# Side-chain replacements in a nanobody designed against nucleoside diphosphate kinase

The target was nucleoside diphosphate kinase from Protostomia.

Target sequence: MQKLQLSLAIIKPHAVKNPVALSYIRNVIKNSFIVVKTRRICLEKETAEDFYKEHIQKFFFNRLITFMTSGSIDLHIISHTNAVKLWRKMLGPTKVYKAQFEEPNCLRGMFGISDTRNVAHGSDSVTSAEREIKFFFPEFSFYDWHTHDEITYRKGPIIFNHHLFQHVRKL

Starting nanobody, numbered sequentially rather than by an antibody scheme: QLQLVESGGGLVQAGGSLRLSCTASGSAKLNGWFRQGPGKEREFVAYINVRSGGTYYADSVKGRFTISRDNAKNTLYLQMNSLKSEDTAVYYCAAAQIIGGELESVWGKGTRVTVSS

All structures and all effects of sequence changes were computed predictions, not measurements.

## 1. L103F/S105Y

In the starting nanobody, the first reference, L103 lay against target N18, F111 and I113, and its backbone hydrogen-bonded to N18. Binder S105 also bonded to target N18 and touched V20. With L103F/S105Y, the design was predicted to bind much more weakly and was dropped. No reliable binding mode emerged, perhaps because two aromatic rings crowded this patch.

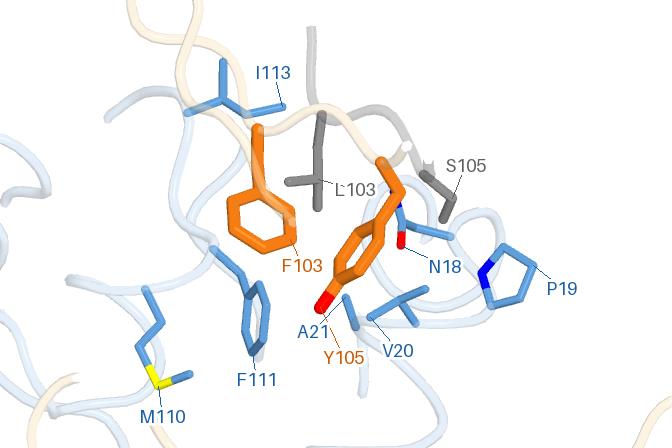
L103F/S105Y overlaid on the reference pose near target N18, V20 and F111, with old side chains gray, new ones orange and target residues blue. Only one of the repeated predictions is pictured each time, with dashes for its possible hydrogen bonds; a bond that most other predictions lack is treated as absent in the text.

## 2. N49Y/L103I

N49Y enlarged a residue that only grazed target N105 and M110, while L103I moved a side-chain branch beside target F111 and I113. The pair was predicted to destabilize the complex severely, and the reference stood. The nanobody could not be placed with confidence, so keeping position 103 aliphatic was not sufficient in this combination.

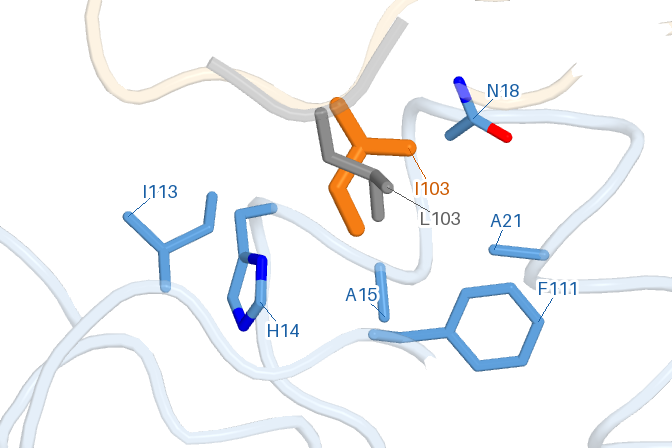
L103I beside target N18, F111 and I113.

## 3. N49Y/S105M

N49Y, near target N105 and M110, was next paired with S105M, which removed the hydroxyl beside target N18. By the model, this design was far less likely to bind, and it was discarded. Its position was unresolved; added bulk at either site or a lost hydrogen bond could have been responsible.

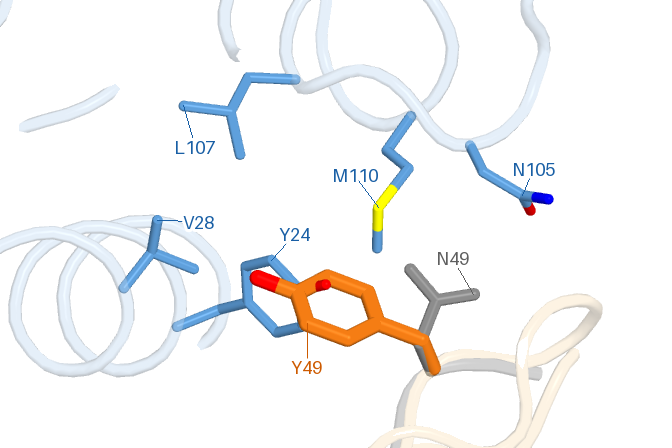
N49Y overlaid on the reference pose near target Y24, N105 and M110.

## 4. N49K/E102I

N49K added a positive charge near target M110, and E102I removed the glutamate that formed a salt bridge with target R117. Predicted binding fell sharply, and neither replacement was kept. No dependable contacts were obtained, although losing the charge pair was a plausible cost.

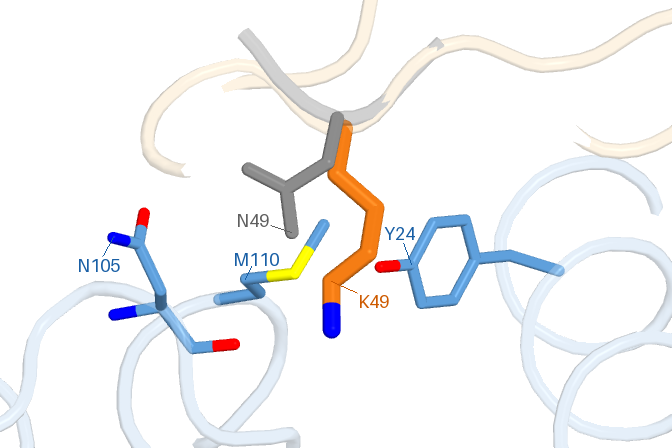
N49K overlaid on the reference pose near target Y24, N105 and M110.

## 5. G101Y/L103N

G101Y replaced a glycine that brushed target I113 and R117, and L103N put an amide where leucine had met target F111 and I113. The model predicted a much less stable complex, leaving the reference unchanged. No clear pose formed. Asparagine probably suited the nonpolar patch poorly, and losing glycine may have restricted the loop.

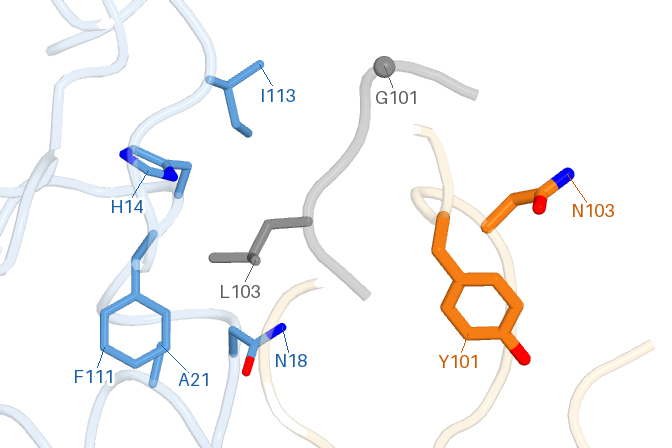
G101Y/L103N overlaid on the reference pose near target N18, F111 and I113.

## 6. G101Y/L103D

G101Y was repeated with L103D, substituting a carboxylate for the leucine against target F111 and I113. Much weaker binding was again predicted, and the design was set aside without a settled pose. Burying a charge is generally costly, but the shared G101Y could also have explained both results.

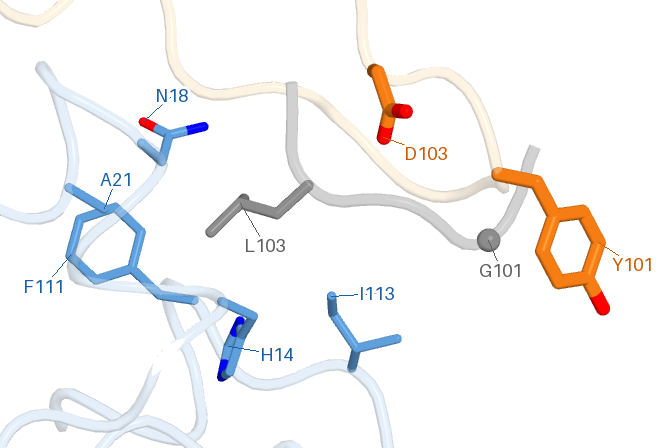
G101Y/L103D overlaid on the reference pose near target H14, F111 and I113.

## 7. R51N/L103W

R51N shortened a side chain resting on target P104, while L103W introduced an indole at the leucine's site on target F111 and I113. The design was far less likely to bind, by the model, and was not retained. Its placement was uncertain. Tryptophan may have been too large, though the shorter residue 51 could have contributed.

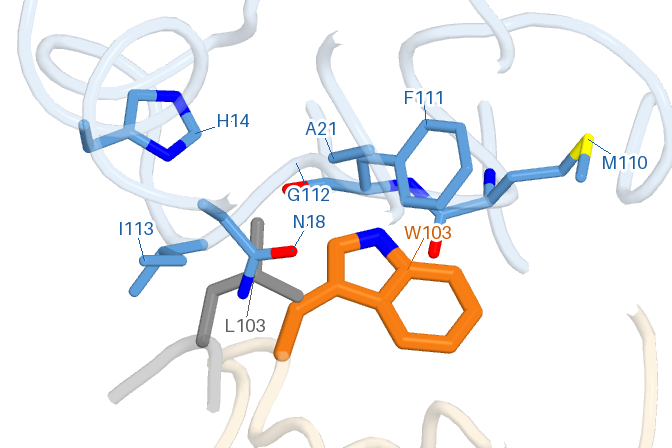
L103W overlaid on the reference pose near target N18, F111 and I113.

## 8. Y47F/L103Y

Y47F removed the hydroxyl from a ring contacting target Y24 and M110, and L103Y replaced the leucine beside target F111. A large destabilization was predicted, so the reference remained. The model found no convincing arrangement, as with the other aromatics at position 103, suggesting limited room there.

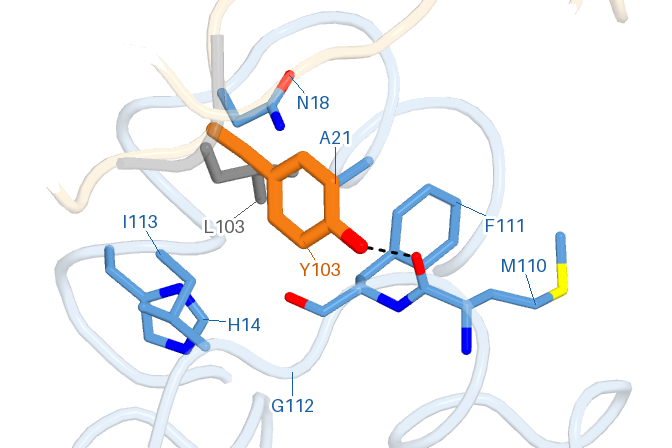
L103Y beside target N18, F111 and I113.

## 9. Y47R/E102D

Y47R exchanged the ring against target Y24 and M110 for a cation, and E102D shortened the acid paired with target R117. This design was predicted to bind far more weakly and was dropped. With no trustworthy pose, lost aromatic packing could not be distinguished from an overstretched salt bridge.

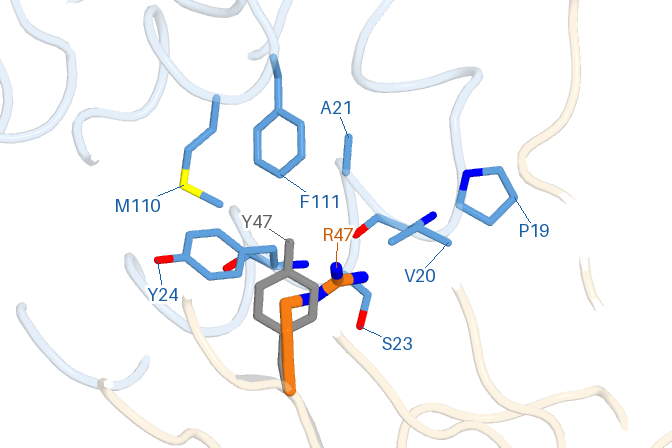
Y47R overlaid on the reference pose near target V20, Y24 and M110.

## 10. K29H/A96V

K29H changed a lysine with no persistent target contact, and A96V enlarged an alanine lying against target V20 and F111. The design was predicted to bind more tightly and became the reference. Binder H29 only skimmed target M110, and binder V96 kept the alanine's partners. Binder L30 gained contacts with target Y24, M110 and F111, while binder Y47 lost target M110 and binder W107 lost target P19. Recruiting L30 to this hydrophobic surface may have supplied the gain, although neither replacement was tested alone.

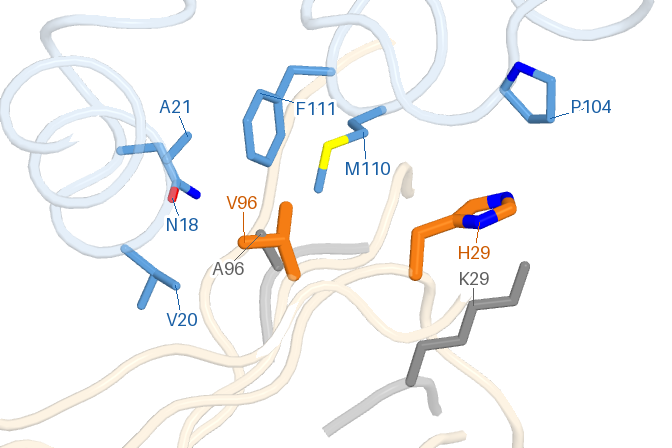
K29H/A96V with target V20, M110 and F111.

## 11. N49E/E102I

N49E placed an acid where asparagine had lightly touched target Y24, N105 and M110, and E102I removed the salt-bridge partner of target R117. The pair was predicted to destabilize the complex, and design 10 remained the reference. Binder E49 lay against target Y24 and hydrogen-bonded to it, but binder I102 merely grazed target I113. Binder L30 also lost target M110, and binder L103 lost target H14. These losses and the missing salt bridge probably outweighed the new bond.

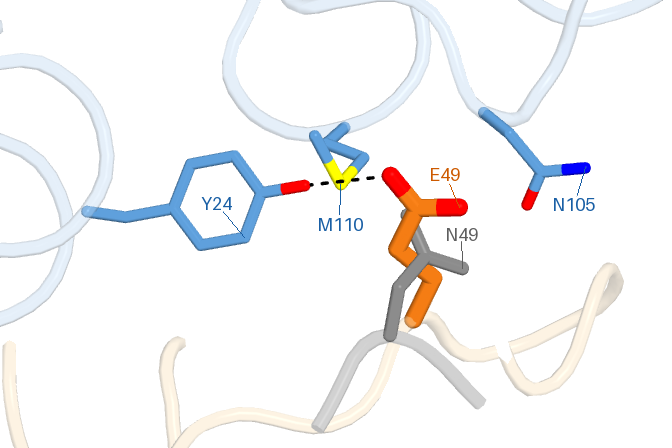
N49E beside target Y24, N105 and M110.

## 12. H29S/V96A

H29S removed the ring that skimmed target M110, and V96A restored alanine where valine had met target V20 and F111. Weaker binding was predicted, and the reference was unchanged. Binder S29 made no lasting contact, and binder A96 reached only target V20. Binder L30 lost target Y24, M110 and F111, while binder Y47 picked up the latter two. This reversal supported the inference that L30 packing mattered.

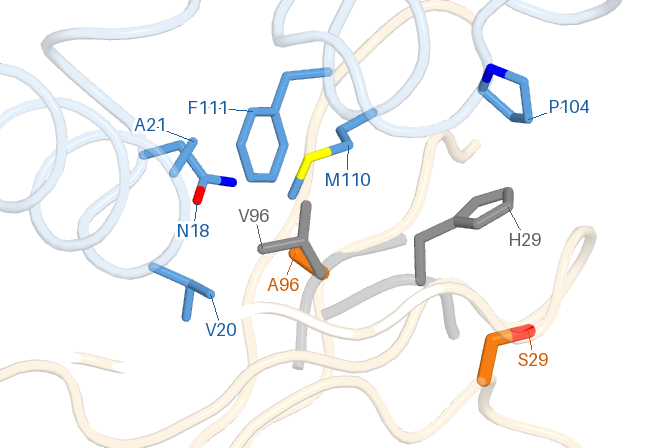
H29S/V96A with target V20, M110 and F111.

## 13. R51F/S105R

R51F replaced the arginine on target P104, and S105R replaced the serine that bonded to target N18 and touched P19 and V20. By the model, binding became much less likely, and both replacements were discarded. No pose was well defined. Like tyrosine and methionine, arginine may have been too bulky for position 105.

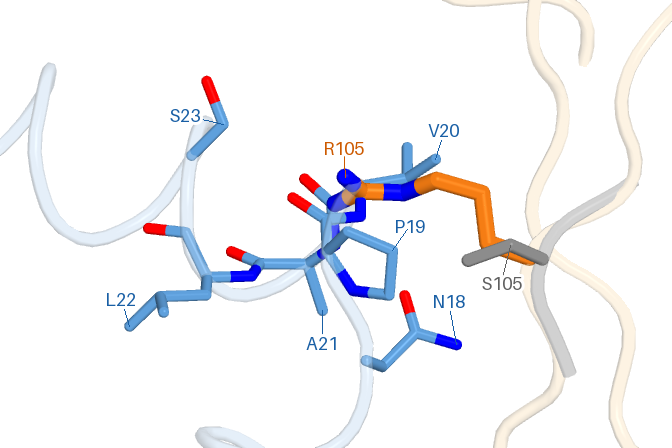
S105R overlaid on the reference pose near target N18, P19 and V20.

## 14. N49E/V96A

N49E, at the loose contact with target Y24, N105 and M110, was combined with V96A, which trimmed the side chain against target V20 and F111. These replacements were predicted to stabilize the complex, making this design the reference. Binder E49 again hydrogen-bonded to target Y24, now with binder E102 retained, and binder A96 kept both of the valine's partners. Binder E104 gained a backbone hydrogen bond to target N18 and binder W107 regained target P19, while binder A94 and S105 lost target V20. The bond to Y24 plausibly helped, but each replacement had also appeared in a design predicted to bind more weakly, so the combination mattered.

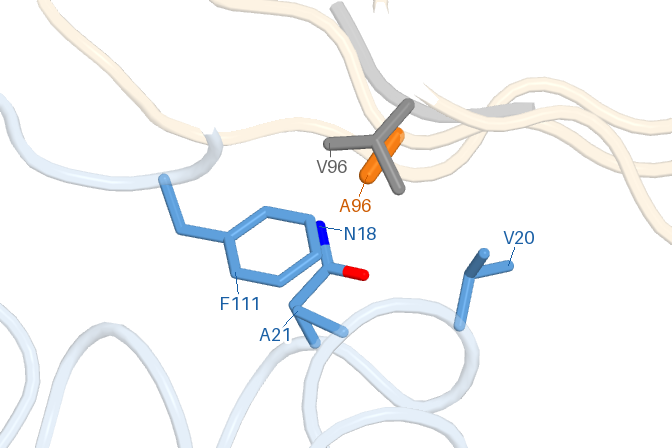
V96A beside target N18, V20, A21 and F111.

## 15. H29F/E49R

H29F replaced the histidine now resting on target M110, and E49R reversed the charge of the residue bonded to target Y24. The design was predicted to bind much more weakly and was not kept. The nanobody adopted a different pose, in which its R49 hydrogen-bonded to the backbone of target G109, M110 and G112 and its F29 had no consistent partner. The new bonds apparently did not compensate for leaving the earlier arrangement.

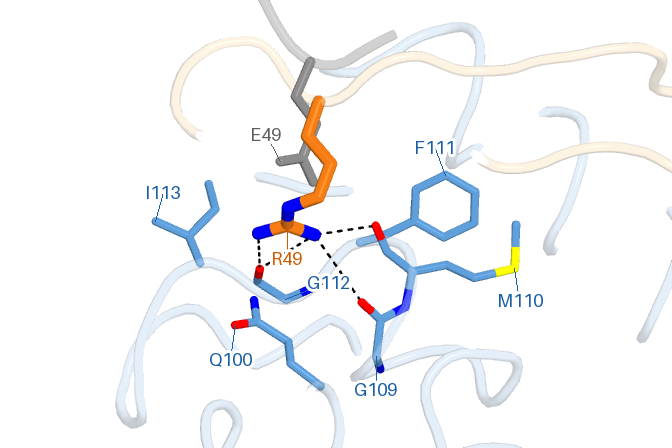
E49R near target G109, M110 and G112, with the reference binder overlaid on the new pose.

## Final design and target preferences

Design 14 was the best overall. It differed from the start by K29H/N49E and was predicted to bind much more tightly, through a confidently modelled interface.

Final sequence: QLQLVESGGGLVQAGGSLRLSCTASGSAHLNGWFRQGPGKEREFVAYIEVRSGGTYYADSVKGRFTISRDNAKNTLYLQMNSLKSEDTAVYYCAAAQIIGGELESVWGKGTRVTVSS

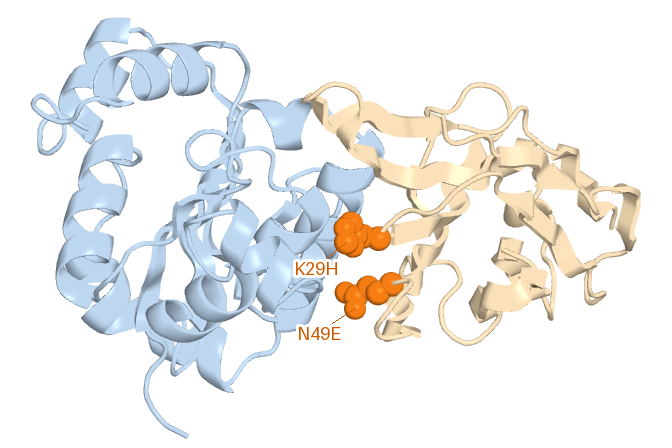
The final complex, with the target pale blue, the binder pale orange and the K29H/N49E side chains as orange spheres.

The predictions favored nonpolar side chains over target V20, M110, F111 and I113, supplied by binder L30, F34, A96, L103 and W107. Binder H29 rested on target M110 and was present whenever L30 engaged, while position 96 accepted alanine or valine. Around this core, the favored design offered Y47, Y56 and a hydrogen-bonding E49 to target Y24, and a small, polar S105 and the neighboring backbone to target N18. Acidic binder E102 and D59 paired with target R117 and K30, respectively.

The predictions disfavored designs that replaced binder L103, E102, G101, R51 or Y47, enlarged S105, or put tyrosine or a positive charge at position 49. Because replacements always came in pairs, these preferences for individual positions remained inferences.